Researcher: A methionine on one of the target's helices points into a cluster of hydrophobic antibody side chains. The target is a response regulator from Alphaproteobacteria, and the binder is an antibody Fv.

Target: MRVLIVEDEIMVAMLVEDLLTDLGCDVTGPAVSAETAVEAARSELVDFALLDVNLDGGTSFAAADVLRERGVPFAFVTGYGDQGVRPDLRDAPILSKPVDPRQLARTIAAAR

Starting Fv: VH: QVQLVQSGAEVKKPGSSVKVSCKASGYTSIYPLISWVRQAPGQGLEYLGIITSLGRRGNYNEKFKGRVTITADKSTSTAYMELSSLRSEDTAVYYCARIELEYGPGGGYSFVWGQGTMVTVSS VL: DVVMTQSPLSLPVTLGQPASISCRSSQSLLSSDGNIYLYWFQQRPGQSPRRLIYKASNRSSGVPDRFSGSGSGTDFTLKISRVEAEDVGVYYCMQIGSKPLTFGQGTKLEIK

Folding the sequences together gives this model.
């Protein structure tokens, strides 16, 4: 399963990539800004995306809109619960930081 | 409440290697980061590298690339730093640091430091 | 690499007087989420460093309120409103927003 990571904190990106690799995923990214997230969401051949809400230059919501248009499922990762997620995007899974391996595994399995 | 205990002081000859251990006890995060930093006598802090607790991903200071290896053993809660081809300039106190992400308003990275390990390189 | 520059490198201070330490980064430390990945550490004589200030202005638990951090972009300041004997040591700024992690040179605070 090919997974795009969108995350601007280098240490969080390292932890998430390590976890996804343990789950047998092929990881693309991280895209670290709102602009590069949209570019990656538009162009990358991925099966799933894991999106931090806040990025350099804005949020990941524009990238989420592109992924939704392409039919690529995604989840948000946040330290602040669902309150920071745009209301029309709250049907996507929202994972708390630090990312629980079991919750991520369930989220990945549901996307397959 | 995490405590880090490092291995004892070492005296080494130029050209040899040293391996310093850093054992964590107490409350631990699921996925902490382990960093190594050194401090030569009378000098400032110098970053060596960082690794995830699973030991799969790391970033090293380019100054030390090829000489430093950082590893972790999750089963023993112990991280290791090995520095090869030692020179007199490598005489320093070597610190491990456990880095955990704090959540909530005003959250950031917590840093818990080991007590330091003196490595002396002399002929 | 992001270069961190502290001044002064040596800071003799009279007990009860204020102290101010400057840190400048070679590039902006402001992240897209509004966080500033600038940290201050205190190293007392013979001890390991400890975190004083995280994300430019937030005091760590157990740090007295006489310590404050400020700044944005590339220019940052650590202030001690009234220096006490226990404040003797070396103070480091550090950035954690870009690889590799980099420290300032340190500022040695002494009681004169």
């Amino acid at each position: 399963m090919r997974v795009l990571i969108v995350e601007d904190e280098i240490m969080v990106a390292m932890l998430v990539e390590d976890l996804l690799t343990d789950l047998g995923c092929d990881v693309t990214g991280p895209a670290v800004s709102a602009e590069t997230a949209v570019e990656a969401a538009r162009s990358e051949l991925v099966d799933f995306a894991l999106l931090d809400v806040n990025l350099d230059g804005g949020t990941s919501f524009a990238a989420a809109d592109v992924l939704r248009e392409r039919g690529v499922p995604f989840a948000f990762v946040t330290g602040y619960g669902d309150q920071g997620v745009r209301p029309d995007l709250r049907d996507a899974p929202i994972l708390s930081k630090p990312v629980d391996p079991r919750q991520l595994a369930r989220t990945i399995a549901a996307a397959r | 409440q995490v405590q880090l205990v490092q291995s004892g002081a070492e005296v080494k000859k130029p050209g040899s290697s040293v391996k310093v251990s850093c054992k964590a006890s107490g409350y631990t995060s699921i996925y902490p980061l382990i960093s190594w930093v050194r401090q030569a006598p009378g000098q400032g802090l110098e970053y060596l590298g960082i690794i995830t607790s699973l030991g799969r991903r790391g970033n090293y200071n380019e100054k030390f690339k090829g000489r430093v290896t950082i590893t972790a053993d999750k089963s023993t809660s112990t991280a290791y730093m090995e520095l090869s081809s030692l020179r007199s300039e490598d005489t320093a106190v070597y610190y491990c640091a456990r880095i955990e992400l704090e959540y909530g308003p005003g959250g950031g990275y917590s840093f818990v430091w080991g007590q330091g390990t003196m490595v002396t390189v002399s002929s | 690499d992001v270069v961190m520059t502290q001044s002064p490198l040596s800071l003799p201070v009279t007990l009860g007087q204020p102290a101010s330490i400057s840190c400048r980064s070679s590039q902006s430390l402001l992240s897209s989420d509004g966080n500033i990945y600038l940290y201050w550490f205190q190293q007392r004589p013979g001890q390991s460093p400890r975190r004083l200030i995280y994300k430019a202005s937030n005091r760590s638990s157990g740090v007295p309120d006489r310590f404050s951090g400020s700044g944005s972009g590339t220019d940052f300041t650590l202030k001690i409103s009234r220096v006490e004997a226990e404040d003797v040591g070396v103070y480091y700024c550090m950035q954690i927003g870009s690889k590799p992690l980099t420290f300032g040179q340190g500022t040695k605070l002494e009681i004169k």

How should I read this site?

Modeller: That residue is Met11, part of a nonpolar patch flanked by acidic residues. Numbering runs sequentially along each chain, not by an antibody scheme. Binder residues carry VH or VL, and the rest are the target's. Every structure and binding effect we discuss is computed, not measured.

Researcher: VL Lys99 lies against Ile10. What does VL Lys99Phe do?

Modeller: It is expected to enhance affinity. The ring reaches both Ile10 and Met14, so the gain may come from added packing, from removing a charge beside nonpolar surface, or both. This mutant becomes the parent sequence, the best so far and the basis for comparison.

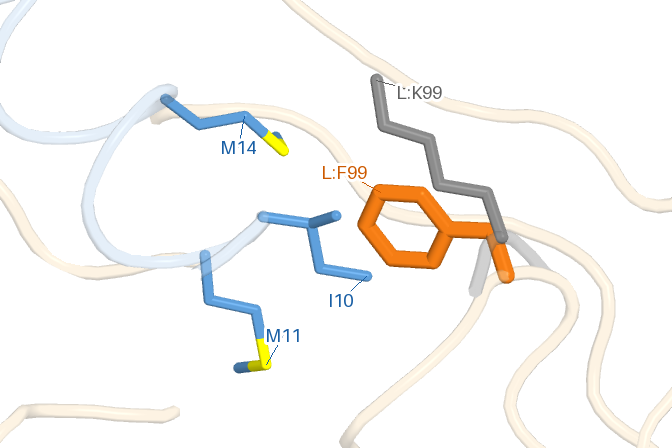
VL Lys99Phe is shown with the old side chain gray, the new one orange, and target residues Ile10, Met11 and Met14 blue. Here and below, any dashes link polar atoms that lie close in one sampled model; a bond that most other predictions lack is treated as absent in the text.

Researcher: What about VH Ile51Leu, VH Tyr109Arg and VL Ser32Gly together? The isoleucine grazes Met14, and the tyrosine touches Met11 and hydrogen-bonds to Glu9. The serine bonds to Asp8 and the Asn54 backbone.

Modeller: The combination is predicted to be severely damaging and is dropped. No reliable bound arrangement emerges. Placing a charge beside Met11 and losing the serine's hydrogen bonds are plausible causes, but neither is isolated.

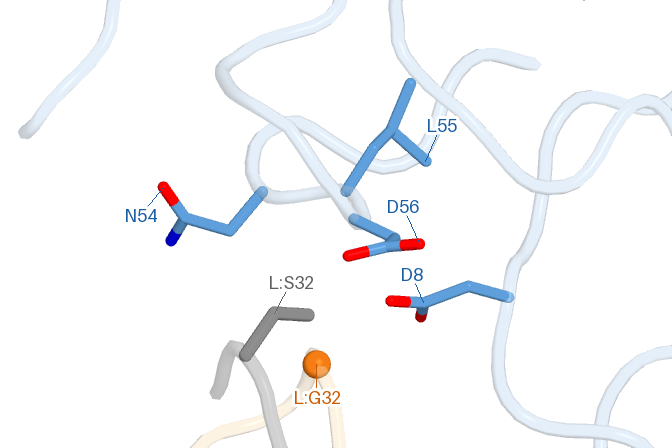
VL Ser32Gly is overlaid on the parent's pose near Asp8, Asn54 and Leu55.

Researcher: And VH Pro32Phe, VH Gly58Thr and VH Leu101Pro? The first two positions skim Leu15 and Met14 respectively, while the leucine rests on Pro98.

Modeller: This mutant is more likely to bind, by the model, and all three swaps enter the parent sequence. VH Pro101 touches Leu15 as well as Pro98, the other two stay peripheral, and VH Leu54 gains a backbone hydrogen bond to Asp18. Changing prolines and glycine may reshape the loops, though no single swap can take the credit.

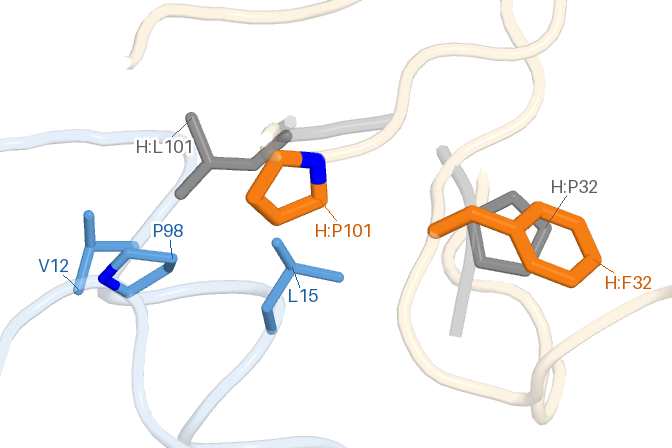
VH Leu101Pro and VH Pro32Phe appear with Val12, Leu15 and Pro98.

Researcher: VH Arg57 forms a salt bridge with Glu17 and a hydrogen bond to Thr21. How does VH Arg57His fare?

Modeller: It is predicted to be tolerated, without gain, so the arginine stays. Histidine bonds to the Glu17 backbone and sits against Glu17 and Asp18, which may offset the lost salt bridge.

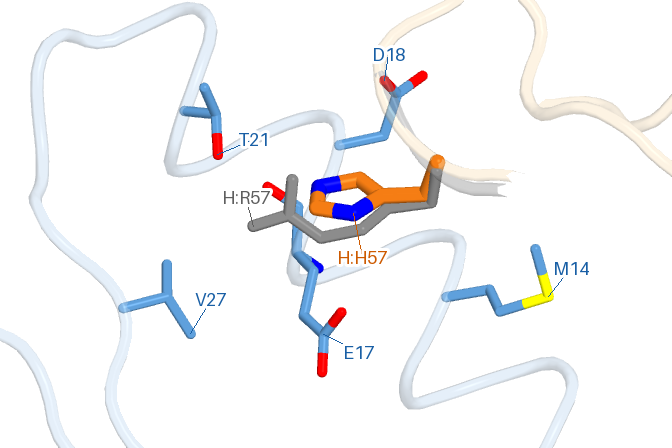
VH Arg57His is drawn beside Glu17, Asp18 and Thr21.

Researcher: Take VL Asp33Val, VL Gly34Met and VL Ile96Trp. The aspartate bonds with Asn54, Tyr80 and Lys97 but lies near Asp8, Glu9 and Asp52. The glycine brushes Tyr80, and the isoleucine contacts Met11.

Modeller: Together they are expected neither to help nor to hurt, and none is kept. Valine rests on Asn54, methionine finds no lasting contact, and tryptophan still meets Met11. Relief of charge repulsion may balance the lost polar bonds.

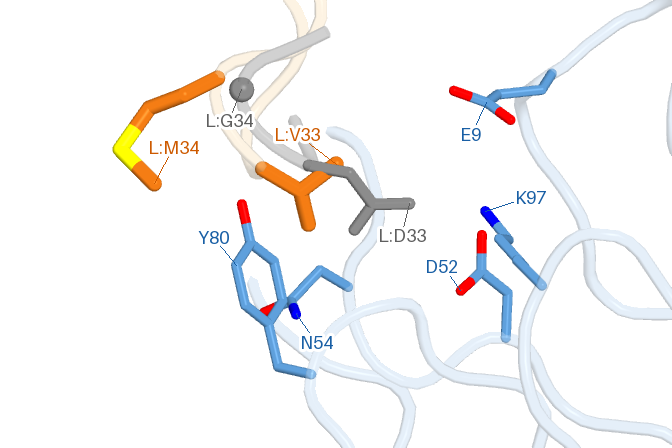
VL Asp33Val and VL Gly34Met appear near Asp52, Asn54, Tyr80 and Lys97.

Researcher: What of VH Phe32Trp, VH Thr52Tyr and VH Leu54Lys? The phenylalanine hardly reaches Leu15, the threonine touches Met14 and hydrogen-bonds to Asp18, and the leucine lies along Asp18 and Asp22.

Modeller: These are expected to reduce affinity, so the parent sequence stands. Lysine pairs with Asp22 and tryptophan makes a backbone bond to Asp18. However, the threonine's bond disappears, VH Arg56 loses its backbone bond to Asp18, and VH Leu33 leaves Met11. The bulky tyrosine may disturb the fit, though it is not tested alone.

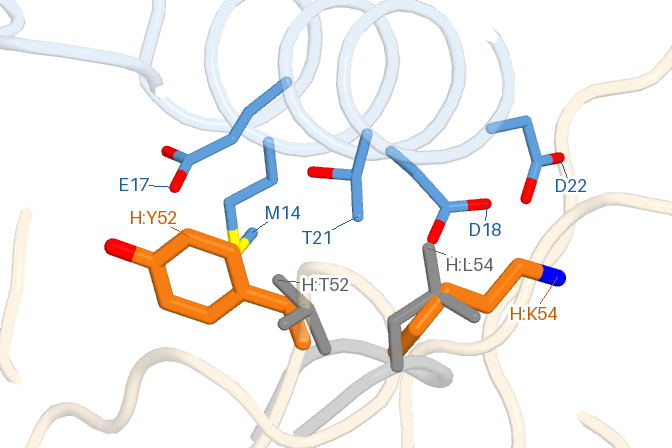
VH Thr52Tyr and VH Leu54Lys are shown near Met14, Asp18 and Asp22, with the old binder overlaid on the new pose.

Researcher: VL Ser32 bonds to Asp8 and the Asn54 backbone and touches Leu55. Does VL Ser32Thr matter?

Modeller: Affinity is expected to stay about level, and serine remains. Threonine makes the same contacts, probably because it preserves the hydroxyl.

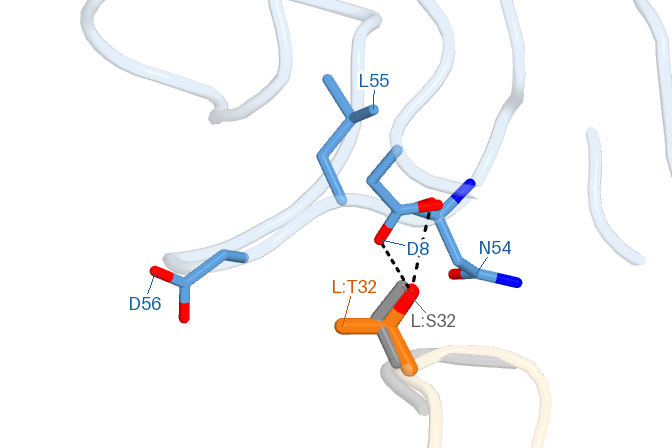
VL Ser32Thr sits among Asp8, Asn54 and Leu55.

Researcher: VH Tyr109 rests on Met11 in this parent. What happens with VH Tyr109Trp?

Modeller: The swap is predicted to be advantageous and joins the parent sequence. Tryptophan covers Met11, Val12 and Leu15 and hydrogen-bonds to Glu9, although VL Leu101 loses contact with Met11. The larger ring likely covers more of the nonpolar patch while still offering a hydrogen-bond donor.

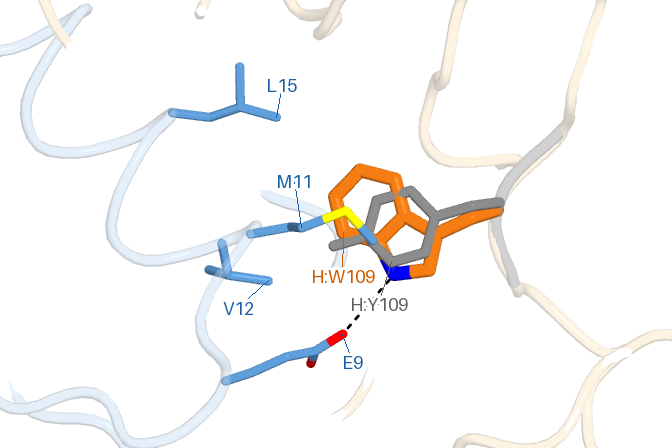
VH Tyr109Trp is shown with Glu9, Met11, Val12 and Leu15.

Researcher: Consider VH Tyr31Ile, VL Asp33Ile and VL Gly97Leu. The tyrosine contacts Leu15 and Leu19, the aspartate touches Asn54 near Asp52, and the glycine skims Ile10.

Modeller: By the model, this mutant is about as likely to bind, and it is set aside. VH Ile31 meets the target's Pro101 instead, VL Ile33 keeps Asn54, and VL Leu97 stays marginal. One nonpolar contact seems to replace another.

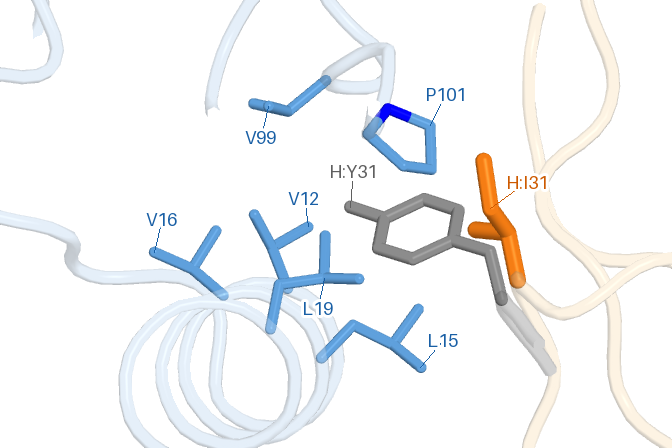
VH Tyr31Ile appears with target residues Leu15, Leu19 and Pro101.

Researcher: VH Phe32 only grazes Leu15. What about VH Phe32Tyr?

Modeller: It is predicted to be neutral, so phenylalanine stays. Tyrosine makes equally faint contact, suggesting its hydroxyl has little to do here.

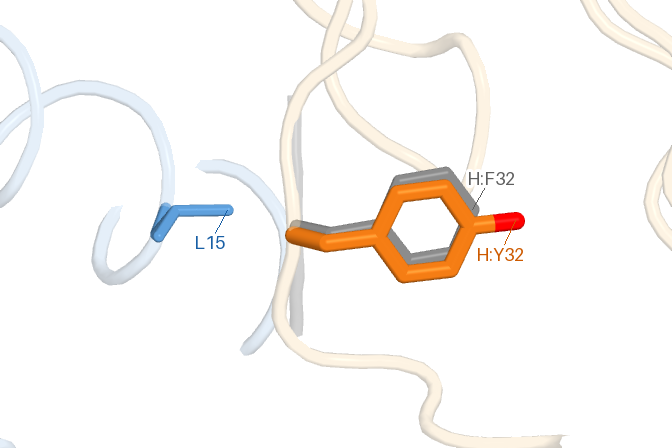
VH Phe32Tyr is drawn beside Leu15.

Researcher: How do VH Leu54Arg, VL Tyr37Ser and VL Phe99Gly fare? The leucine touches Asp18 and Asp22, the tyrosine Glu9, and the phenylalanine Ile10 and Met14.

Modeller: The set is predicted to be tolerated but is not carried forward. Both VL positions lose steady contact, while arginine adds a salt bridge to Asp22 and other VH contacts shift. Those changes may cancel, or removing lysine may matter more at VL 99 than having a ring.

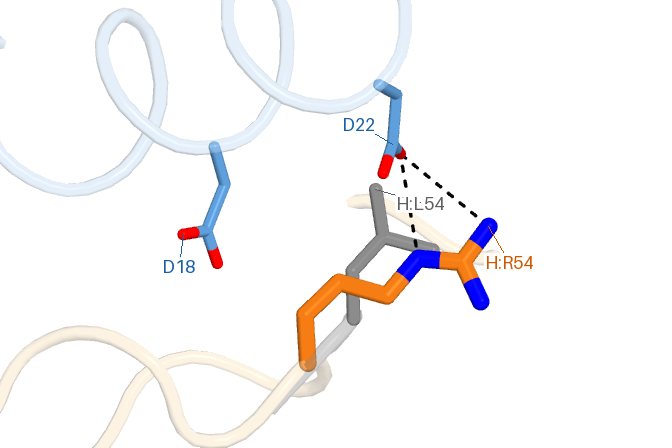
VH Leu54Arg is shown with Asp18 and Asp22.

Researcher: VL Ser98 scarcely reaches Ile10. And VL Ser98Gly?

Modeller: No real change in affinity is expected, and the parent sequence holds. Glycine is just as peripheral, so this side chain probably contributes little.

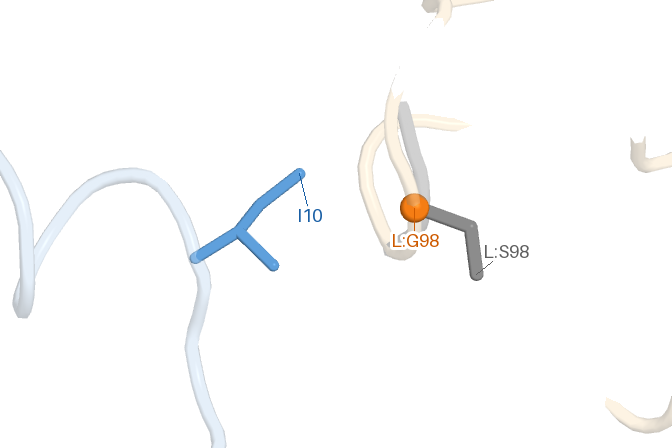
VL Ser98Gly appears next to Ile10.

Researcher: VL Asp33 touches Asn54, close to the like charge of Asp52. What does VL Asp33Asn do?

Modeller: It is expected to make little difference and is not adopted. Asparagine only brushes Asp8 and Asn54, and VL Tyr37 loses Glu9. Weaker packing may cancel any benefit from removing the charge.

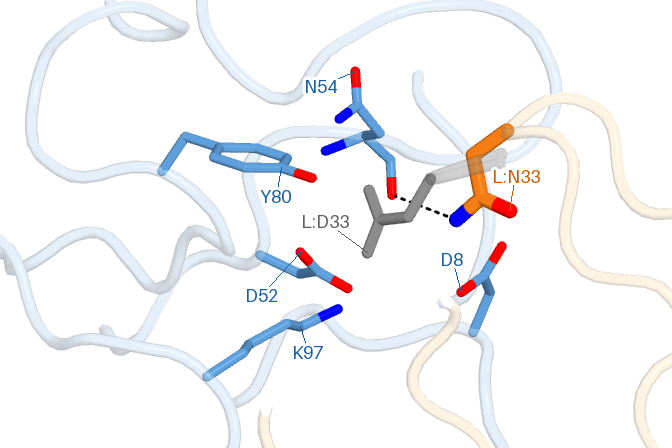
VL Asp33Asn is drawn with Asp8, Asp52 and Asn54.

Researcher: VH Thr58 lies at the fringe of Met14. How about VH Thr58Ile?

Modeller: The model finds it no more or less likely to bind, so threonine remains. Isoleucine also hardly touches Met14, presumably too little for its hydrophobicity to count.

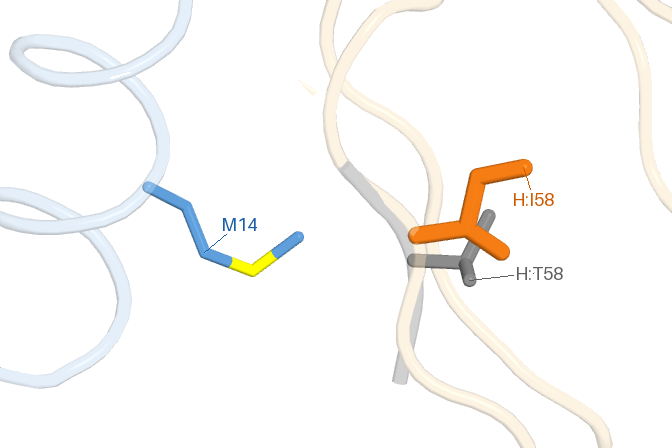
VH Thr58Ile is shown near Met14.

Researcher: And VL Asp33Gln, at that aspartate beside Asn54 and Asp52?

Modeller: It is predicted to be tolerated, with no advantage, and aspartate stays. Glutamine hydrogen-bonds to Asp8, Asp52 and the Asn54 backbone. These contacts do not explain the flat result, though such bonds often just replace bonds to water.

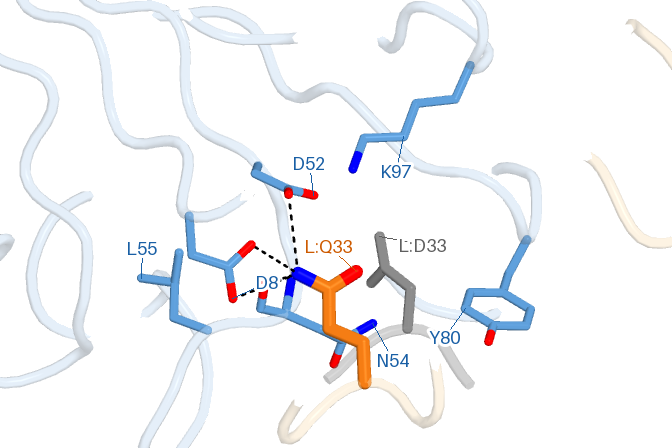
VL Asp33Gln appears with Asp8, Asp52 and Asn54.

Researcher: Which design comes out best?

Modeller: The one carrying VL Lys99Phe with VH Pro32Phe, VH Gly58Thr, VH Leu101Pro and VH Tyr109Trp. By the model, it is far more likely to bind than the start, and its interface is confidently predicted.

Final Fv: VH: QVQLVQSGAEVKKPGSSVKVSCKASGYTSIYFLISWVRQAPGQGLEYLGIITSLGRRTNYNEKFKGRVTITADKSTSTAYMELSSLRSEDTAVYYCARIEPEYGPGGGWSFVWGQGTMVTVSS VL: DVVMTQSPLSLPVTLGQPASISCRSSQSLLSSDGNIYLYWFQQRPGQSPRRLIYKASNRSSGVPDRFSGSGSGTDFTLKISRVEAEDVGVYYCMQIGSFPLTFGQGTKLEIK

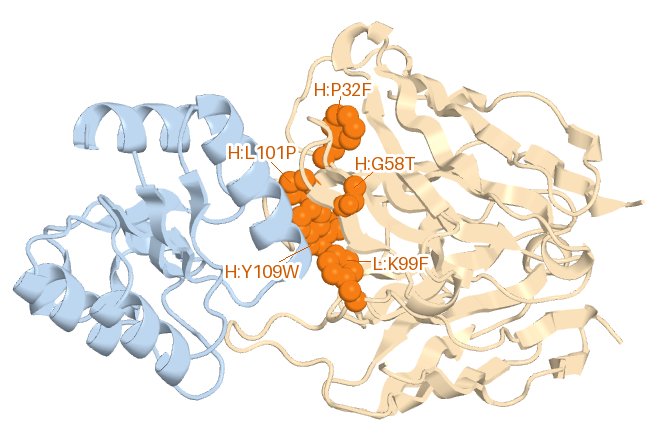
The final complex shows the target pale blue, the binder pale orange, and side chains that differ from the start as orange spheres.

Researcher: So what does this target want from a binder?

Modeller: The predictions favor hydrophobic cover over Ile10, Met11, Met14 and Leu15. Tryptophan at VH 109 and phenylalanine rather than lysine at VL 99 have the clearest support, while VH Leu33, VH Ile99 and VL Ile96 surround Met11. Nearby, VH Pro101 and VH Tyr103 rest on Pro98.

At the acidic edges, they favor small hydroxyl side chains, VH Thr52 for Asp18 and serine or threonine at VL 32 for Asp8. VH Arg56 and VH Arg57 pair with Asp22 and Glu17, though histidine serves equally at VH 57. VL 33 accepts varied side chains.

They suggest avoiding a charge at VH 109, bulk at VH 52 and glycine at VL 32, although each warning rests on a mutant with several swaps.